Dihydroneopterin aldolase is an enzyme of pterin cofactor biosynthesis, and the target here was an archaeal form. Its binding site combined a helical face, where small side chains lay among larger charged and nonpolar ones, with a short neighboring strand.

Target sequence: MTKDPTRAHFAGTDRDRAAFEAGIKLGSILHQFVGAPLTADTAGALERAIEAGTRVQPLVEAVRVRIDRGRLRTRGPYAYATVSEDLLDAEVTVRVGRARAVGVLRYVAELDYPLMYLKDITGGPAKD

Starting minibinder, 70 residues: SEEEMMRELIRLGDELAARNAKFREWYEALKEAGLTDRQFSSAIANFLRQIRGLTEEEEAIKAKIMKLLQ

Predicted structure:
Amino acid sequence: MTKDPTRAHFAGTDRDRAAFEAGIKLGSILHQFVGAPLTADTAGALERAIEAGTRVQPLVEAVRVRIDRGRLRTRGPYAYATVSEDLLDAEVTVRVGRARAVGVLRYVAELDYPLMYLKDITGGPAKD
Amino acid sequence: SEEEMMRELIRLGDELAARNAKFREWYEALKEAGLTDRQFSSAIANFLRQIRGLTEEEEAIKAKIMKLLQ
Repeated sequence: MTKDPTRAHFAGTDRDRAAFEAGIKLGSILHQFVGAPLTADTAGALERAIEAGTRVQPLVEAVRVRIDRGRLRTRGPYAYATVSEDLLDAEVTVRVGRARAVGVLRYVAELDYPLMYLKDITGGPAKD
Repeated sequence: SEEEMMRELIRLGDELAARNAKFREWYEALKEAGLTDRQFSSAIANFLRQIRGLTEEEEAIKAKIMKLLQ
């Protein structure tokens, strides 16, 4: 494994860092793409671009991004919008050593809110 | 001009994509994504800061792109 030159700056365990990094990756997706023009015709290319761009980032093991076509269509008869948190469904898996975290950005209808949360966190040196 | 800068950016991006498959896969999707010029150029700069394992020739192209976007 390539040694991570930033490791010394991080307090906590590999599990702590995996959780933090999963959140940072989700935030980076939003920071870069929120507000971008979006139509039904360009949504697929945007999904692929976000996935491929996120996949090259350090510690990323997997990424899946889907734009909610249903919600996009309800924006009116012209099907024109901009990227917003409530249109993105993203999962990012981060690995730090043996630790693995899955971060999610997902619109939760009962909350009317695009929630970022940890779906899963496993492995790593500390059981607790 | 901005138009000239964007033409040169696309020329250099195509040149890099011809040489590096990882960049090409991403770059081709990015060109189809409908981004504004500002978002497109920002995305290229961000990707190039993250990508690793470029050959010497590819690093030279990256350097030209980064200088163009200053």

All structures and outcomes described here were computed, and none was measured in an experiment. Each step made one or two swaps in the baseline, the best binder design up to that point.

## Step 1: L35R and S42D

Binder L35, in the loop between helices 2 and 3, grazed target A36 and L46, while S42 on helix 3 grazed target Q32. With both swapped, predicted binding was far weaker, and the start remained the baseline. The arginine only brushed target Q32, F33 and A36, and the aspartate found no lasting partner. Two unpaired charges near a largely nonpolar patch may have been costly.

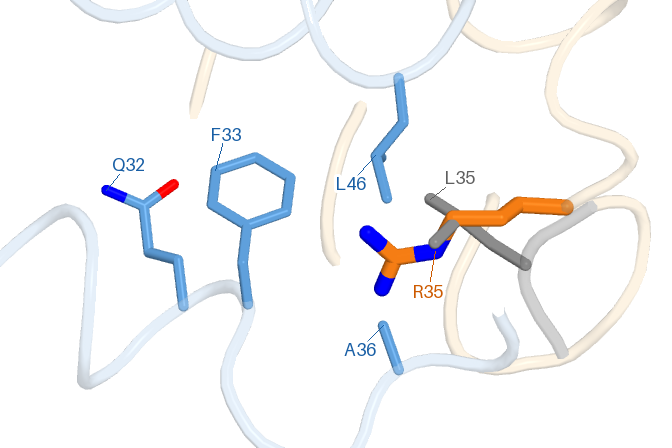
L35R beside target Q32, F33, A36 and L46, with the old side chain gray, the new one orange and target residues blue. Here and below, any dashes link polar atoms that lie close in one sampled model; only those that persist from model to model count as bonds in the text.

## Step 2: K22E and Q39I

K22 on binder helix 2 rested against target V56, and Q39 on helix 3 against target A36. The modelled interaction got stronger, and both swaps entered the baseline. E22 hardly reached V56, whereas I39 kept the contact with A36. A nonpolar side chain plausibly suited that alanine better, although the charge reversal could also have contributed.

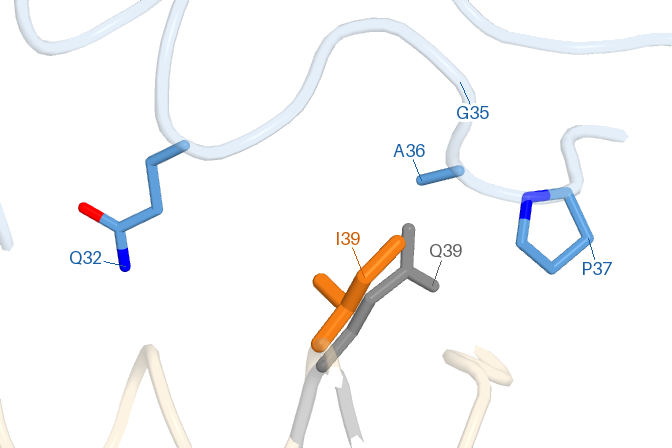
Q39I beside target Q32, G35, A36 and P37.

## Step 3: I51V

I51, in a binder loop, had no persistent contact with the target. Predicted binding was essentially unchanged, and the swap was not kept. Valine made no lasting contact either, so the missing carbon probably mattered little to the interface.

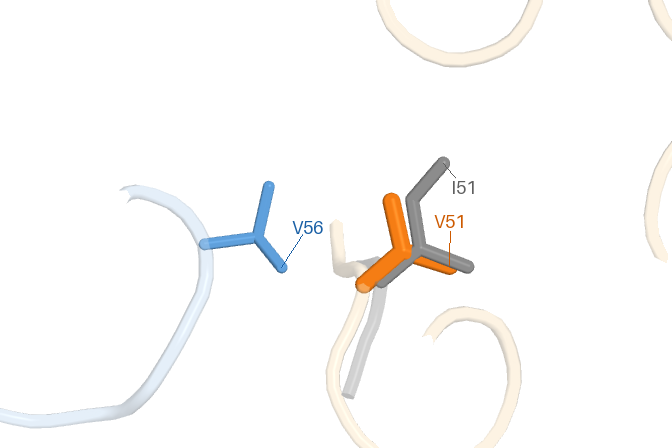
I51V with target V56.

## Step 4: E32K and A43S

E32 on binder helix 2 formed a salt bridge with target R48, and A43 on helix 3 lightly touched target Q32. The variant underperformed in silico and was dropped. S43 gained a hydrogen bond to Q32, but K32 merely skimmed target T42 and A45. Replacing the arginine's acidic partner with a like charge likely cost more than the new bond returned.

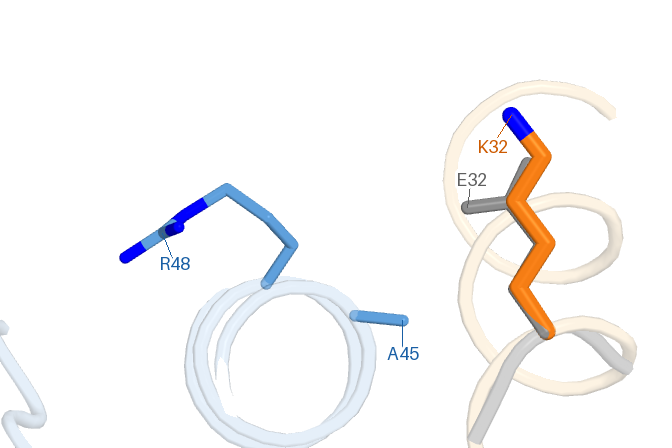
E32K beside target A45 and R48.

## Step 5: A29I and A33I

Both alanines lay on binder helix 2, A29 against target R48 and A49, and A33 against target A45 and L46. The modelled interaction got much weaker, so the alanines stayed. I29 met target A45 and A49, while I33 kept the old partners. Bulky, branched side chains may have prevented the two helices from nesting closely, though neither swap was tested alone.

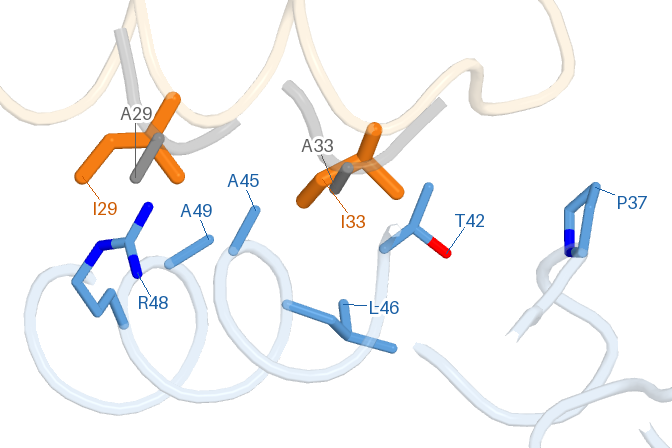
A29I and A33I facing target A45, L46, R48 and A49.

## Step 6: A29E and L30Y

Binder A29 sat against target R48 and A49, and its helix neighbor L30 just reached A49. This pair fell far below the baseline in silico and was discarded. The binder could not be placed reliably, leaving its new contacts unknown. Added charge and bulk between closely spaced helices offered one possible explanation.

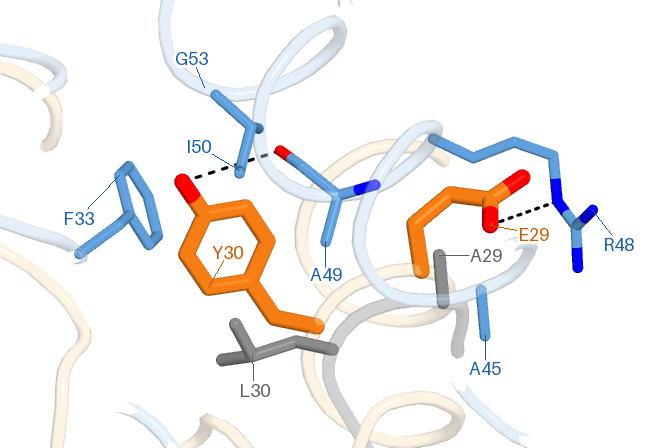
A29E and L30Y with target F33, A45, R48, A49, I50 and G53.

## Step 7: A43H and F47A

On binder helix 3, A43 grazed target Q32, while F47 covered target G53 and V56. Predicted binding became far weaker, and neither swap was retained. No dependable bound arrangement emerged. Glycine leaves room on a helix surface for a ring to lie flat, and alanine probably could not fill it, though the histidine may also have interfered.

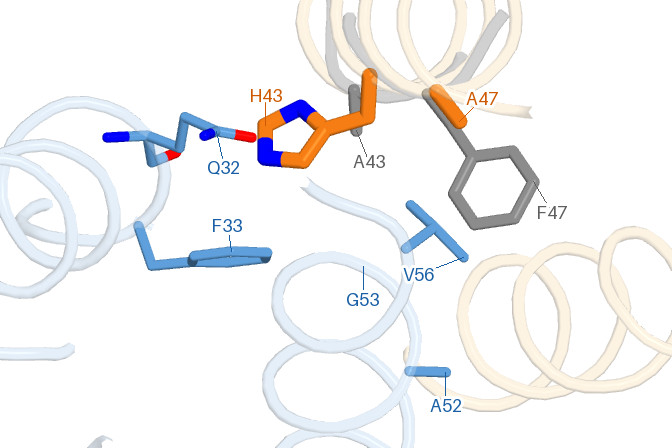
A43H and F47A with target Q32, F33, A52, G53 and V56.

## Step 8: F47W and I51V

Binder F47 lay over target G53 and V56, while loop residue I51 had no regular partner. The modelled interaction weakened, leaving the baseline in place. W47 and V51 both contacted V56, but G53 was now met by binder W26 instead. Since I51V alone had been neutral, the likelier cause was tryptophan, whose larger ring may have fitted poorly.

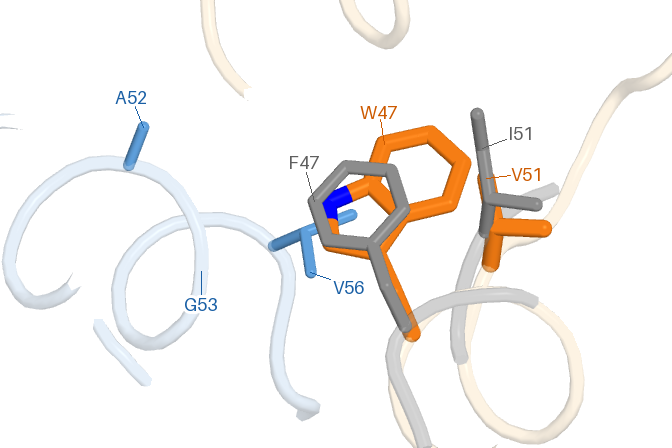
F47W and I51V near target A52, G53 and V56.

## Step 9: I39Y

I39, early in binder helix 3, touched only A36 of the target strand. Tyrosine made predicted binding stronger and joined the baseline. It lay against target F33, G35, A36 and P37 and formed hydrogen bonds to the backbone of target V34 and A36. As the only swap, it accounted for the gain. The strand apparently suited a side chain combining a broad ring with a hydroxyl, which can both donate and accept hydrogen bonds.

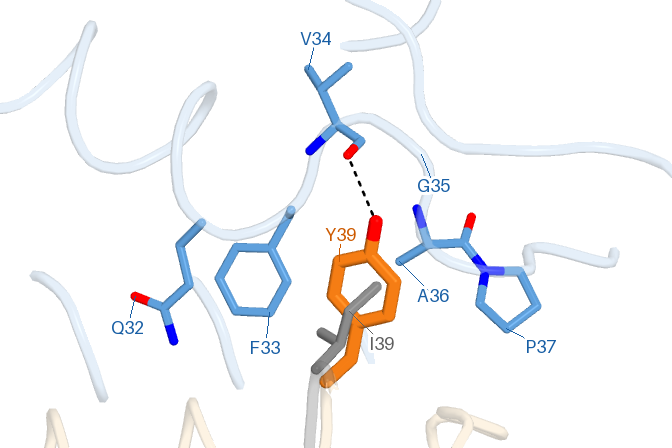
I39Y beside target Q32, F33, V34, G35, A36 and P37.

## Step 10: A29E and F47D

Binder A29 contacted target R48 and A49 from helix 2, and F47 contacted target G53 and V56 from helix 3. The variant underperformed by a wide margin in silico and was set aside. Its position on the target was too uncertain to assign contacts. Carboxylates are costly to strip of water, which probably made them poor replacements at two nonpolar contact points.

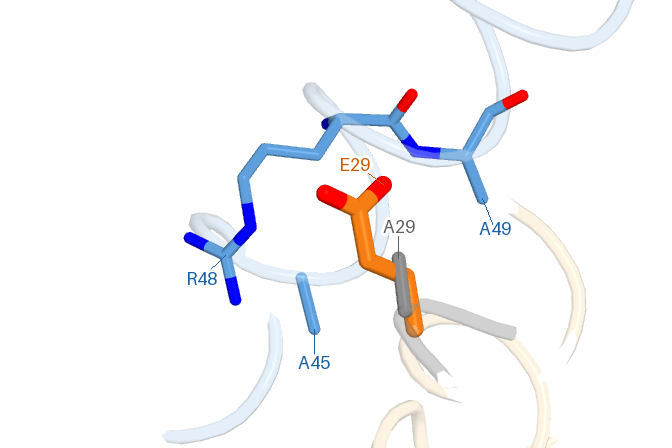
A29E, with the variant laid onto the earlier design's pose, beside target A45, R48 and A49.

## Step 11: A43L and F47Q

Binder A43 made glancing contact with target Q32, and F47, one turn along helix 3, rested on target G53 and V56. Predicted binding was weaker, so the baseline held. L43 settled against target Q32 and F33, but Q47 only skimmed target A52, G53 and V56.

Elsewhere, binder E22 gained contact with target V56, and E25 met target A52 and formed a salt bridge with target R55. Binder W26 lost its packing and backbone hydrogen bond with target A49, and T36 left target P37. The gains seemingly could not offset the missing phenyl ring and the accompanying rearrangement.

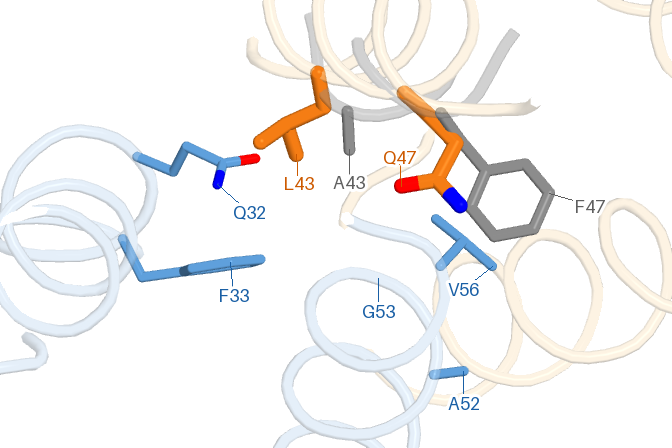
A43L and F47Q with target Q32, F33, A52, G53 and V56.

## Step 12: A33Q and Q50Y

A33 on binder helix 2 nestled against target A45 and L46, while Q50 on helix 3 lay against target V56 and Q57. A much weaker modelled interaction ruled the pair out. Without a trustworthy placement, contacts could not explain the result. Crowding at position 33 would be consistent with step 5, but the tyrosine's share remained unknown.

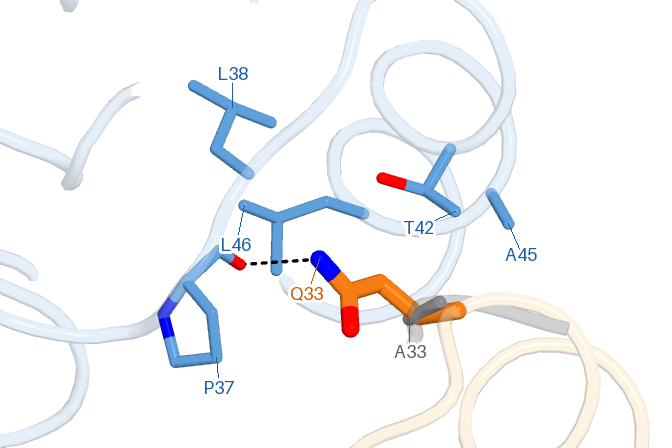
A33Q with target P37, L38, T42, A45 and L46.

## Step 13: A29N and T36I

Binder A29 adjoined target R48 and A49, and T36, in the loop after helix 2, leaned on target P37. In silico the variant underperformed the baseline, and it went no further. N29 kept both partners and added a hydrogen bond to R48, but I36 lost steady contact.

Binder E32 picked up target A45, and binder L35 and R38 reached target P37. However, W26 lost its packing and hydrogen bond with target A49, and Y39 lost target F33. These scattered changes suggested that the binder had shifted into a poorer overall fit.

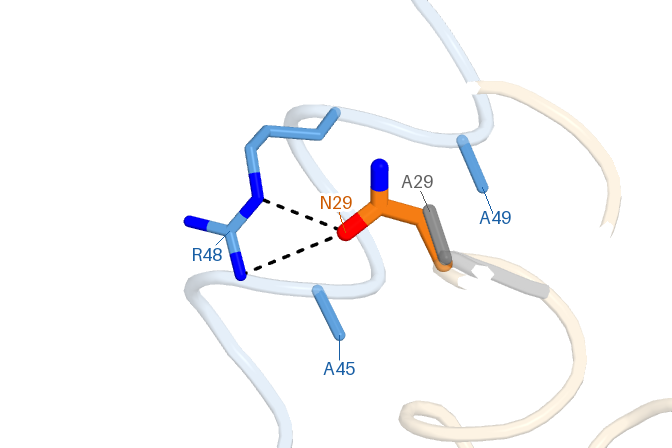
A29N beside target A45, R48 and A49.

## Step 14: L30M and E32I

On binder helix 2, L30 brushed target A49 and E32 paired with target R48. Predicted binding weakened sharply, and the baseline was unchanged. M30 pressed against A49 and I32 against target A45, but the salt bridge was gone. So were the hydrogen bonds from W26 to target A49 and from Y39 to target V34, along with the contact between T36 and target P37. As in step 4, losing the charge pair was a likely contributor.

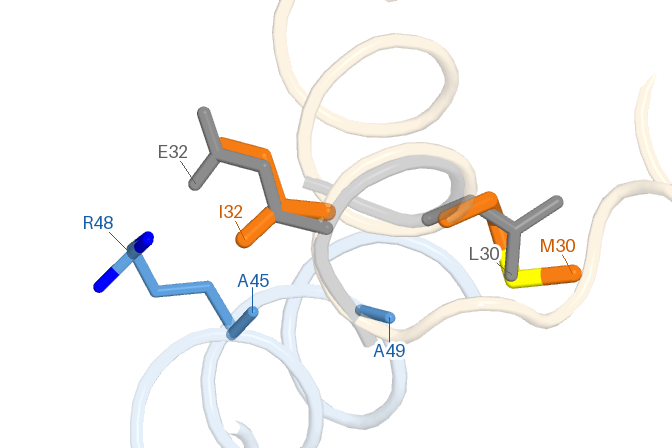
L30M and E32I near target A45, R48 and A49.

## Step 15: W26I and Q50N

W26 on binder helix 2 covered target A49 and A52 and donated a hydrogen bond to the A49 backbone. Q50 on helix 3 contacted target V56 and Q57. The variant outperformed the baseline in silico and replaced it.

Both smaller residues kept those packing partners, although the tryptophan's hydrogen bond disappeared and F47 lost target G53. Binder L30 now sat firmly on target A49, A43 met target F33, and N46 formed a hydrogen bond to target Q32. Less bulk may have let the helices settle closer, but neither swap could be credited separately.

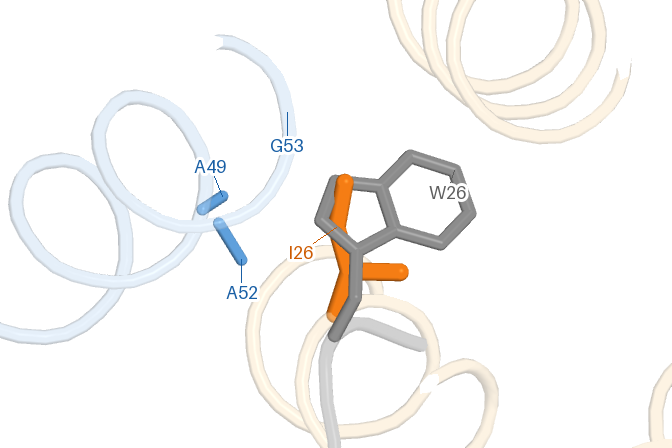
W26I beside target A49, A52 and G53.

## Step 16: L30F and Y39L

Binder L30 rested on target A49. Y39 spanned target Q32, F33, G35, A36 and P37, with hydrogen bonds to the strand backbone. The modelled interaction became far weaker, and both swaps were rejected. F30 still met A49, but L39 retained only its packing against A36, and binder A43 lost target F33. Removing the tyrosine's ring and hydroxyl was the likeliest cause, perhaps compounded by extra bulk at position 30.

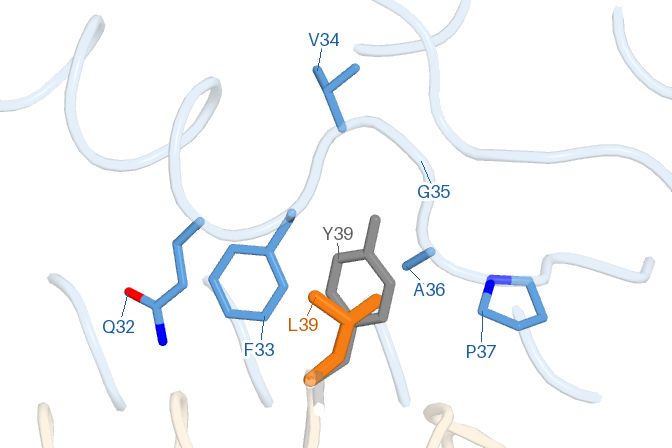
Y39L beside target Q32, F33, V34, G35, A36 and P37.

## The resulting design

The best design came from step 15. It differed from the start by K22E, W26I, Q39Y and Q50N, and its predicted binding was far stronger, with a confidently modelled interface.

Final sequence: SEEEMMRELIRLGDELAARNAEFREIYEALKEAGLTDRYFSSAIANFLRNIRGLTEEEEAIKAKIMKLLQ

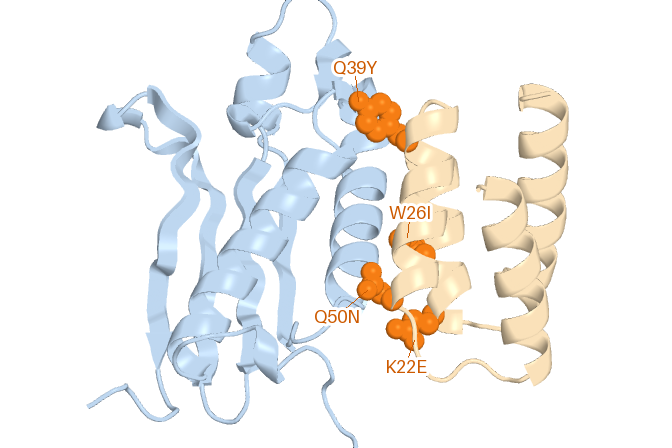
The whole final complex, with the target pale blue, the binder pale orange and side chains that differ from the start as orange spheres.

On binder helix 3, the predictions favored tyrosine at 39, covering the target strand and bonding to its backbone, and phenylalanine at 47 against target V56. On helix 2, they favored alanines at 29 and 33 against the target helix, and glutamate at 32 opposite target R48. Isoleucine at 26 and asparagine at 50 were preferred as a pair over larger residues. Supporting contacts joined binder E25, L30, T36, A43 and N46 to target R55, A49, P37, F33 and Q32, respectively.

The predictions disfavored variants that enlarged 29 or 33, removed the acid at 32, or replaced Y39 or F47, although these changes all came with a second swap. Overall, they favored compact nonpolar side chains against the target helix, flanked by well-fitted rings and complementary charges, over added bulk that gained a local contact while disturbing the rest of the interface.